Mutations in a minibinder against a redoxin domain-containing protein

Target sequence: MPNQGEKAPSFSLPDTERKQRSLQELLSPKGATILAFYPGAFTGVCTKEMCTFRDSLTQLGNINAKVVGISVNDPFSNKAFAEKNSINFPLLSDYNRDVVKQYNIALNDFAGLKGYTAAKRSVFILDSRGNVIYRWVSDDPGKEPNYDEVRKAAEKTSPVQTAAH

Starting binder sequence: MVPRSELELYLRVIRGMIDFEREIGAPDPGKEARFFINFLVEDNPLSEEQRAELYALLAELEAR

Folding the sequences together gives this model.
């Protein structure tokens, strides 16, 4: 499990156009990268979370922060989900569940569906070198992250903050 | 009940999921699509007819 202060495990996952996206290429060179894991597309809480991050993109961009959504959904579901909700940041497919296992956030038998492993709702914030500077993992799929806390943690890596002094 | 355009989106997703599973050699093509429909039914105001249409497509594709 990547704890705060540790290097985040690397990955390469397909986006909504089935292009492989590596963690390294997704890192913000000047600020934080927010990895938002969620149990599944088209569920109410996941829709609300992704739309909240979408609505925050201007504010996050002002501090050089990027958002990446990750679930076990296939790229086709992700594309439809992004189109329906106008999600304009990457949604990556951990279809084989390798990344959720590497991050120790696998949620087995999700929603009472025996044999269905999903991602626990979680937020990992990485600095420009890929080190974890913030970690929130929920065992409750209905619990949303604290968006103000996420934004404040992402601000700590912004060059704008360090340049102010 | 959801708009027809939204139902058509879900139908397209189901077809794509099963095609994807077959392309990668998954041992139980249709398994993930069944989970997807279960999630849709729980979180969306689908009518009984709309639910039946989704499961009927899944059954048709699994039979191939």
């Amino acid at each position: 499990m990547p704890n705060q202060g540790e290097k985040a495990p690397s990955f390469s996952l397909p986006d909504t156009e089935r292009k492989q996206r590596s963690l390294q290429e997704l890192l913000s060179p000047k600020g934080a990268t927010i990895l938002a894991f969620y149990p599944g597309a088209f569920t109410g809480v996941c829709t609300k979370e992704m739309c909240t991050f979408r609505d925050s993109l201007t504010q996050l961009g002002n501090i050089n922060a990027k958002v990446v959504g990750i679930s076990v959904n296939d790229p086709f579901s992700n594309k439809a989900f992004a189109e329906k909700n106008s999600i304009n940041f990457p949604l990556l497919s951990d279809y084989n569940r390798d990344v959720v296992k590497q991050y120790n956030i696998a949620l087995n038998d999700f929603a009472g569906l025996k044999g269905y492993t999903a991602a626990k709702r979680s937020v990992f914030i990485l600095d420009s070198r890929g080190n974890v500077i913030y970690r929130w993992v929920s065992d409750d799929p209905g619990k949303e992250p604290n968006y103000d806390e996420v934004r404040k943690a992402a601000e700590k890596t912004s060059p704008v903050q360090t340049a102010a002094h | 009940m959801v708009p027809r355009s939204e139902l058509e989106l879900y139908l397209r997703v189901i077809r794509g999921m099963i095609d994807f599973e077959r392309e990668i050699g998954a041992p139980d093509p249709g398994k993930e699509a069944r989970f997807f429909i279960n999630f849709l039914v729980e979180d969306n105001p689908l009518s009984e007819e709309q639910r039946a249409e989704l499961y009927a497509l899944l059954a048709e594709l699994e039979a191939r």

The 64-residue binder meets the target with two helices. Helix 1 lies along target D74 to S77, A80 and K84, while helix 2 covers target T43, G44, F110, L113 and Y116. Both reach target F42 and Y95. All structures and binding outcomes described here are computed, not measured. Each trial mutates the running best, initially the starting design, and is compared with it.

Trial 1. E21L replaces a helix 1 glutamate that packs against target Y95 and hydrogen-bonds to it. The mutation probably leaves predicted binding about as tight. Leucine keeps the packing without the hydrogen bond, and binder A26 replaces binder F20 as a neighbour of that tyrosine, which may compensate. The mutation is not kept.

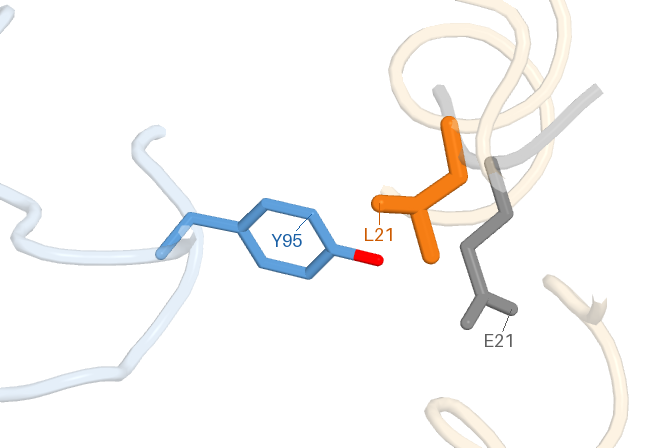
E21L beside target Y95, with the old side chain gray, the new one orange and target residues blue. The close-ups each come from a single predicted structure, whose polar contacts are dashed; some don't hold up in repeat predictions, and the text doesn't count them.

Trial 2. L9I, Y10F and M17I alter helix 1, where L9 touches target A80 and K84, Y10 touches target F42, and M17 touches target D74. Predicted binding stays put. Binder F10 and I17 keep their partners, I9 only grazes target A80, and binder E21 loses its hydrogen bond. These conservative changes seem tolerated as a set, but none is kept.

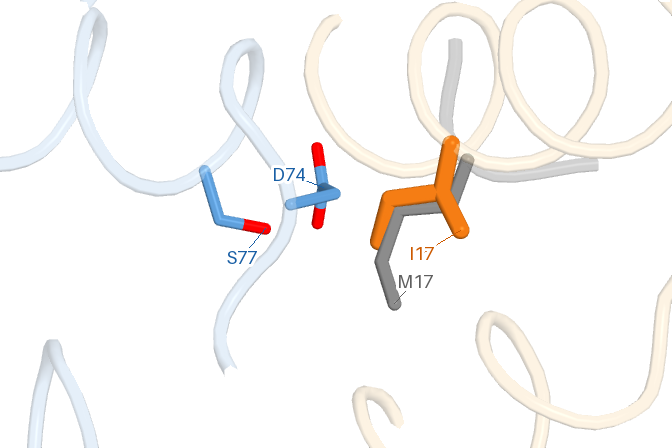
M17I with target D74 and S77.

Trial 3. N44Q lengthens a loop residue just past helix 2 that only brushes target F42. Affinity is predicted to hold steady. Glutamine hydrogen-bonds to the backbone of target F42, but binder L40 loses contact with that residue, so gain and loss may cancel. N44 stays.

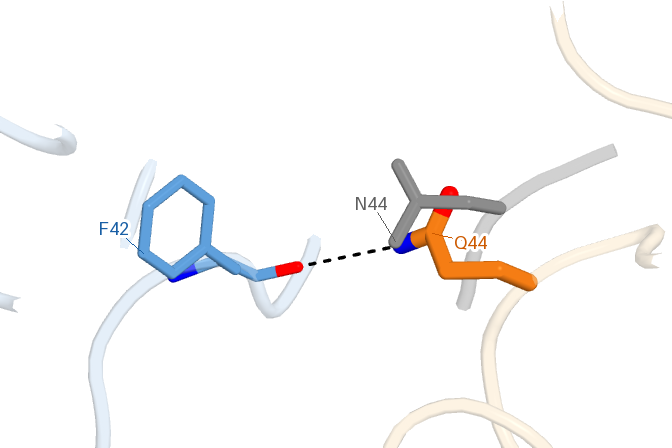
N44Q with target F42.

Trial 4. F35W enlarges a helix 2 ring that rests on target L113 and Y116. Predicted affinity is essentially unaltered. Tryptophan keeps both contacts and adds target G115, while binder V13 picks up target F76. There appears to be room for a larger aromatic but little reward, and F35 stays.

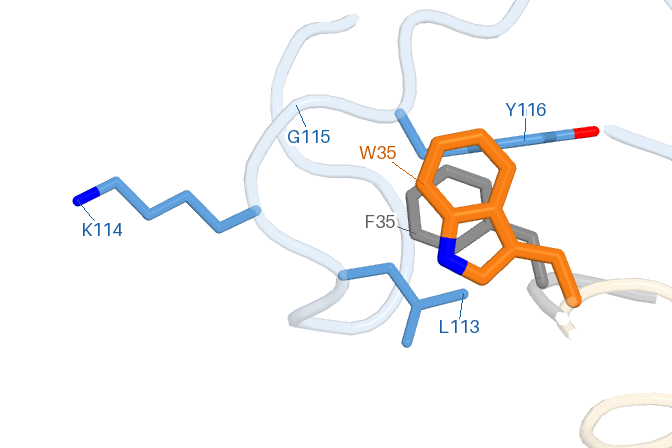
F35W with target L113, K114, G115 and Y116.

Trial 5. F20Y adds a hydroxyl to the helix 1 ring lying against target D74, P75, F76 and Y95. With it, the binder is expected to bind more tightly. Tyrosine touches the same residues, so the contacts do not explain the gain, though a hydroxyl may suit this partly polar patch. This becomes the running best.

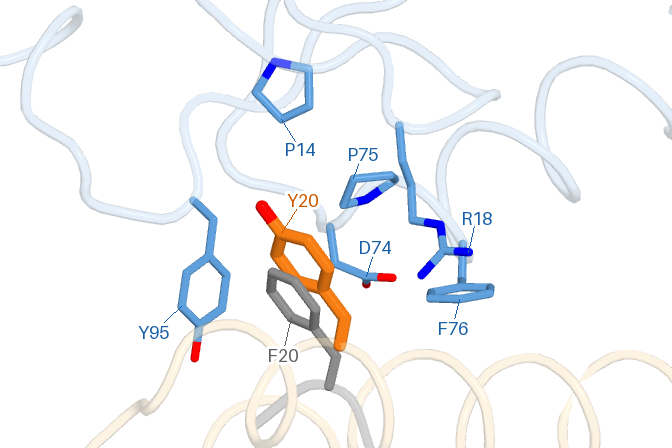
F20Y with target P14, R18, D74, P75, F76 and Y95.

Trial 6. E32R reverses the charge of a helix 2 residue that packs against target Y95 and forms a salt bridge with target R97. The model suggests the binder now binds less tightly. Arginine keeps the packing and hydrogen-bonds to the backbone of target Y95, but puts a positive charge near target R97. Exchanging attraction for repulsion plausibly costs more than the new bond returns in this design. E32R is set aside.

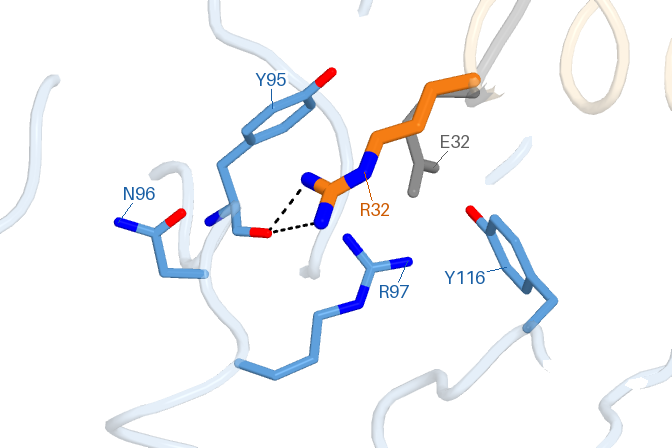
E32R with target Y95, N96, R97 and Y116.

Trial 7. Y20H, E21Y and F36Y span both helices. Binder Y20 lies against target D74, P75, F76 and Y95, binder E21 hydrogen-bonds to target Y95, and binder F36 rests on target F42. Predicted binding goes down. H20 no longer reaches target D74; Y21 touches it but lacks the hydrogen bond to target Y95, which also loses its packing with binder E32. Y36 keeps its partner. Disruption around target Y95 may be responsible, though no mutation can be singled out, and all are discarded.

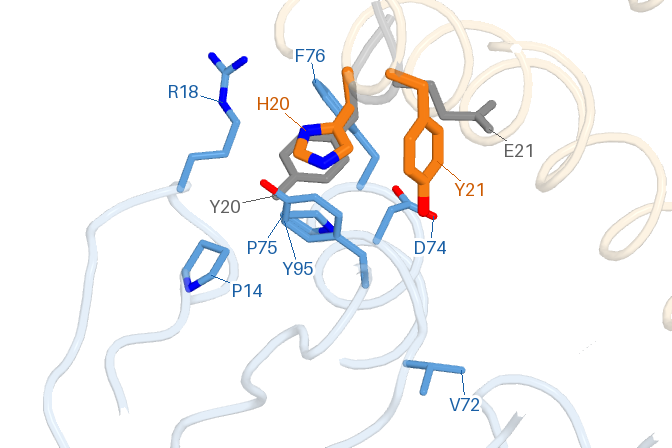
Y20H and E21Y with target P14, R18, V72, D74, P75, F76 and Y95.

Trial 8. G16E, E32R and D43A are made together. G16 in helix 1 scarcely reaches target F76, E32 pairs with target R97, and D43 in helix 2 has no stable contact in the running best. Affinity is predicted to rise. E16 packs against target F76, A43 touches target T43, and R32 sits as in trial 6. Elsewhere, binder V13 gains target F76, binder N38 gains target L113, and binder N44 bonds to the backbone of target F42. Binder Y20 loses target D74 and P75, and binder I24 loses target Y95. Replacing glycine could steady the helix and fill a gap, but G16E is not tested alone. All three mutations are carried forward.

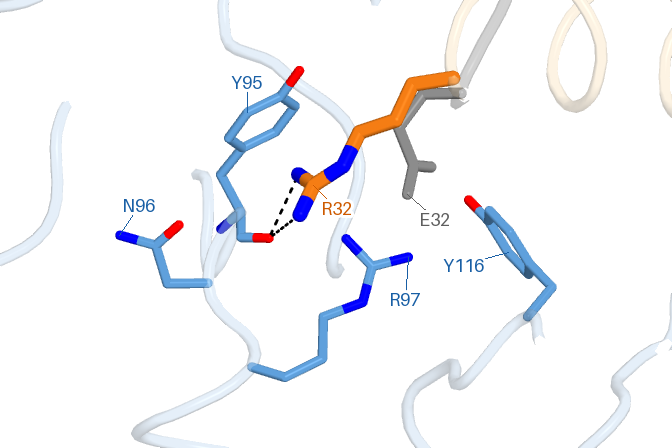
E32R with target Y95, N96, R97 and Y116.

Trial 9. F35K puts a flexible, charged side chain in place of the ring on target L113 and Y116. Predicted affinity is compromised. Lysine only skims target G115, and binder L9, E21 and N38 also lose interactions. Since tryptophan is tolerated here, the patch seems to need a broad nonpolar face. F35 stays.

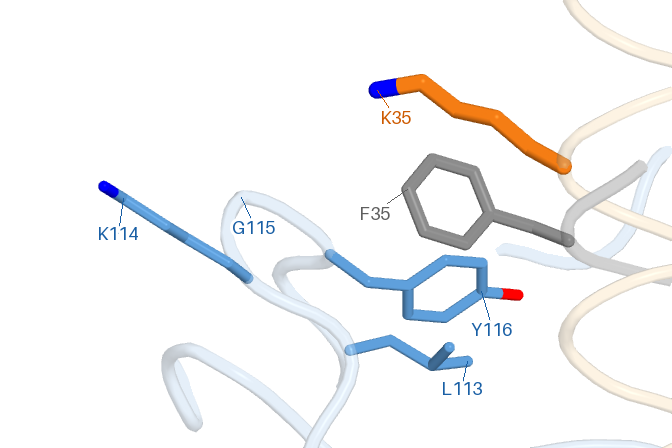
F35K with target L113, K114, G115 and Y116.

Trial 10. R12L, L40A and N44I replace a helix 1 arginine that pairs with target E83, a helix 2 leucine against target F42, and the loop asparagine bonded to that phenylalanine's backbone. The binder is expected to bind far less tightly. It can no longer be placed on the target with confidence, so new contacts cannot be read. Losing polar anchors and nonpolar bulk together may be too much, but the individual costs are unknown. The set is dropped.

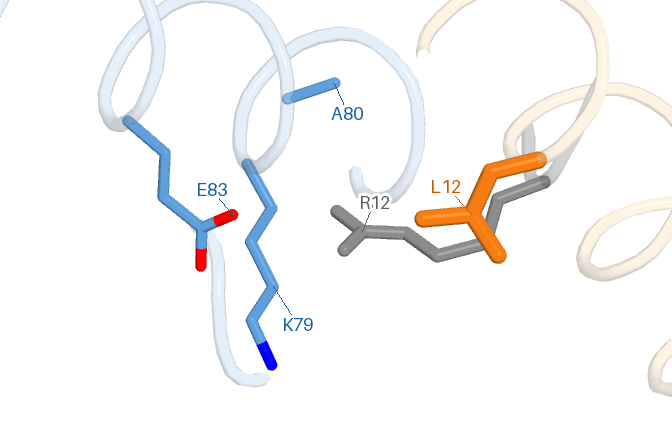
R12L with target K79, A80 and E83.

Trial 11. A43D restores the original aspartate at the end of helix 2, where alanine touches target T43. This probably leaves the binder binding more tightly in the model. Aspartate touches the same residue, so the contacts offer no clear reason, although a polar group may suit this loop. The result suggests that D43A was not what helped in trial 8. This becomes the running best.

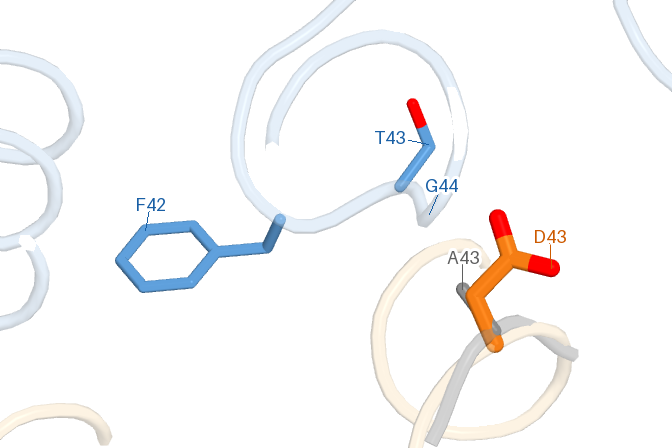
A43D with target F42, T43 and G44.

Trial 12. F35K is made again, now with D43 present, replacing the ring that still covers target L113 and Y116. Predicted binding goes down sharply. Lysine finds no lasting partner, and although binder F39 gains target T43, binder Y20 loses its packing and E21 its hydrogen bond with target Y95. The ring may therefore help seat the whole binder. F35 is retained.

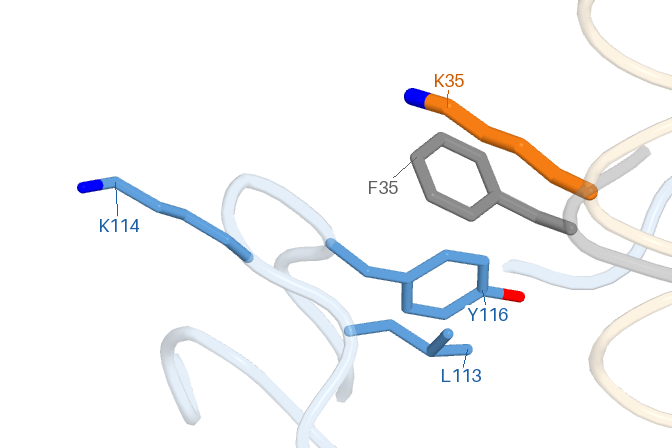
F35K with target L113, K114 and Y116.

Trial 13. F39I exchanges the helix 2 ring against target F110, L113 and Y116 for a smaller, branched side chain. Affinity is predicted to rise. Isoleucine keeps all these contacts, and binder D43 now hydrogen-bonds to the backbone of target G44. Less bulk may let the helix end settle against that loop. This becomes the running best.

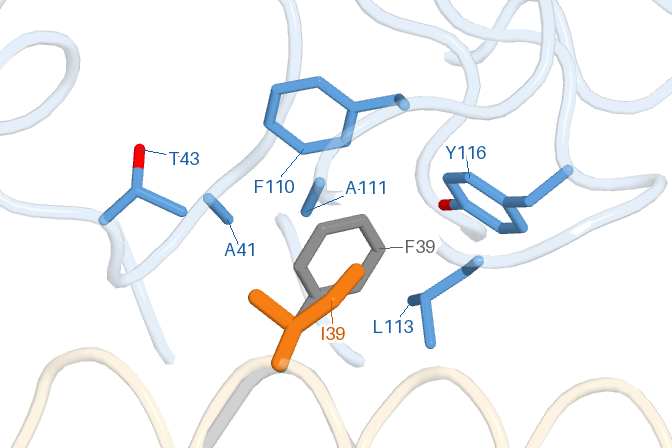
F39I with target A41, T43, F110, A111, L113 and Y116.

Trial 14. E21L is made in this later background, where glutamate still packs against and hydrogen-bonds to target Y95. Predicted affinity is severely compromised. Leucine keeps only the packing, binder Y20 loses target R18 and Y95, and binder R32 loses its backbone bond to target Y95. Given the neutral result in trial 1, the glutamate seems to matter once neighbouring contacts depend on it. E21 stays.

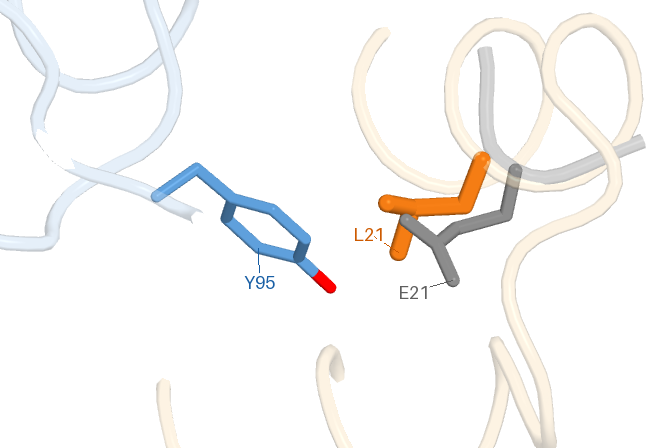
E21L with target Y95.

Trial 15. L40I changes the branching of a helix 2 residue against target F42. The binder is expected to bind about as tightly. Isoleucine keeps the contact, suggesting that either aliphatic shape serves. L40 stays.

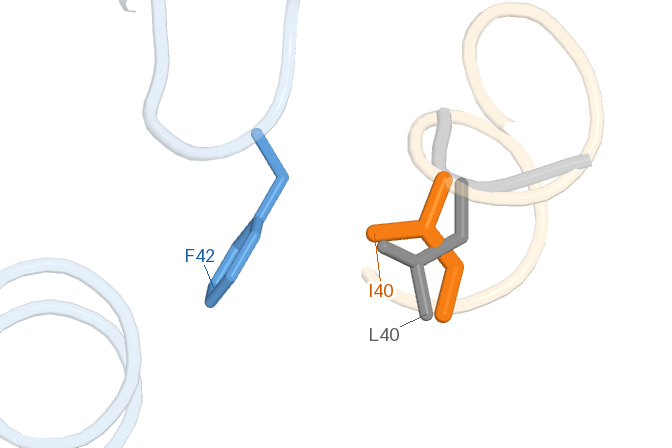
L40I with target F42.

Trial 16. Y10Q substitutes an amide for the helix 1 ring against target F42. It probably leaves predicted binding much weaker. Glutamine makes no persistent contact, which points to lost aromatic packing as the cause. Y10 is retained.

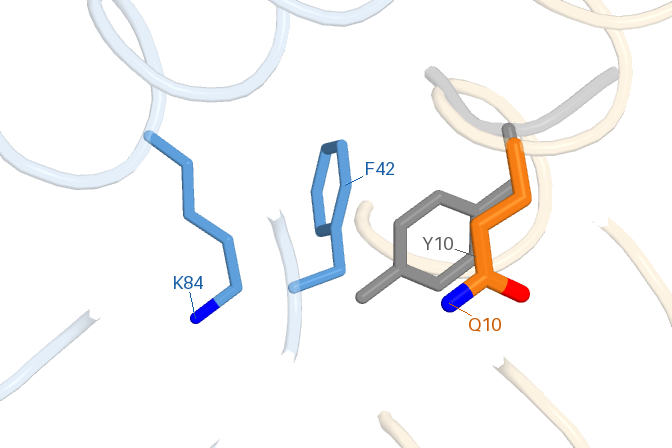
Y10Q with target F42 and K84.

Trial 17. Y10H places a smaller, more polar ring where tyrosine meets target F42. Predicted binding goes down, though less than with glutamine. Histidine keeps the contact, while binder E23 loses a salt bridge with target R18. Together with the phenylalanine tolerated within trial 2, this suggests that a larger, less polar ring fits best. Y10 stays.

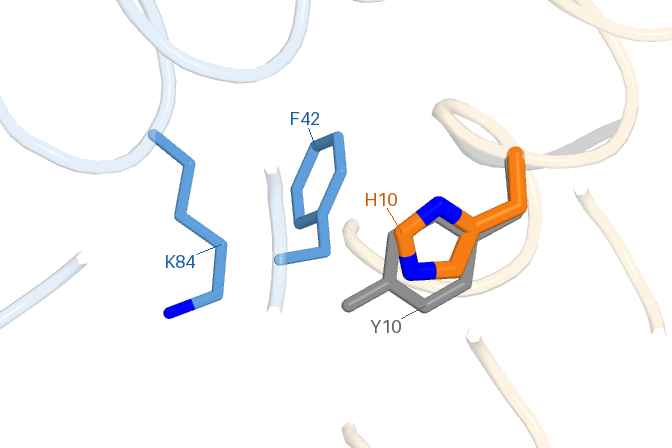
Y10H with target F42 and K84.

The best design overall comes from trial 13 and carries G16E, F20Y, E32R and F39I. Its modelled interface is confident, and it is predicted to bind far better than the starting design.

Final binder sequence: MVPRSELELYLRVIREMIDYEREIGAPDPGKRARFFINILVEDNPLSEEQRAELYALLAELEAR

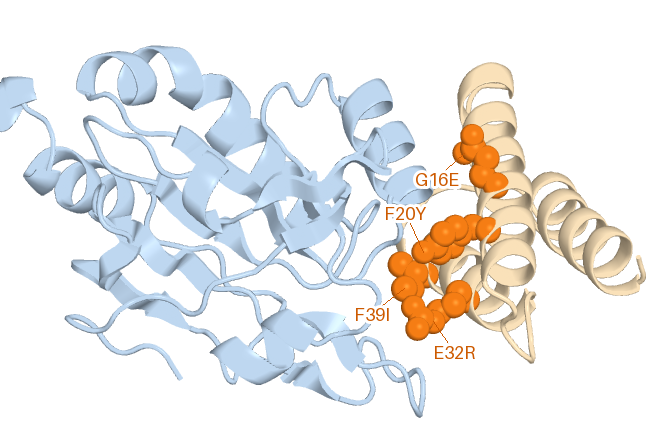
The final complex, with the target pale blue, the binder pale orange and side chains that differ from the start as orange spheres.

The predictions favor nonpolar cover over two target patches. Target F42 is best met by a large aromatic at binder position 10, supported by binder F36 and leucine or isoleucine at 40. Around target F110, L113 and Y116, they favor phenylalanine or tryptophan at binder position 35 and isoleucine over phenylalanine at 39. Near target F76 and Y95, they favor binder Y20 and a hydrogen-bonding E21, with aspartate preferred to alanine at position 43, beside target T43 and G44.

Binder E6, R12 and E23 form modelled salt bridges with target K84, E83 and R18, respectively, but none is tested alone. Binder E16 and R32 help only as a pair in these trials, and R32 by itself, close to target R97, is unfavorable. The predictions argue against lysine at binder position 35, glutamine or histidine at 10, and making R12L, L40A and N44I together. They also warn against assuming that a mutation harmless in one background, such as E21L, stays harmless in another.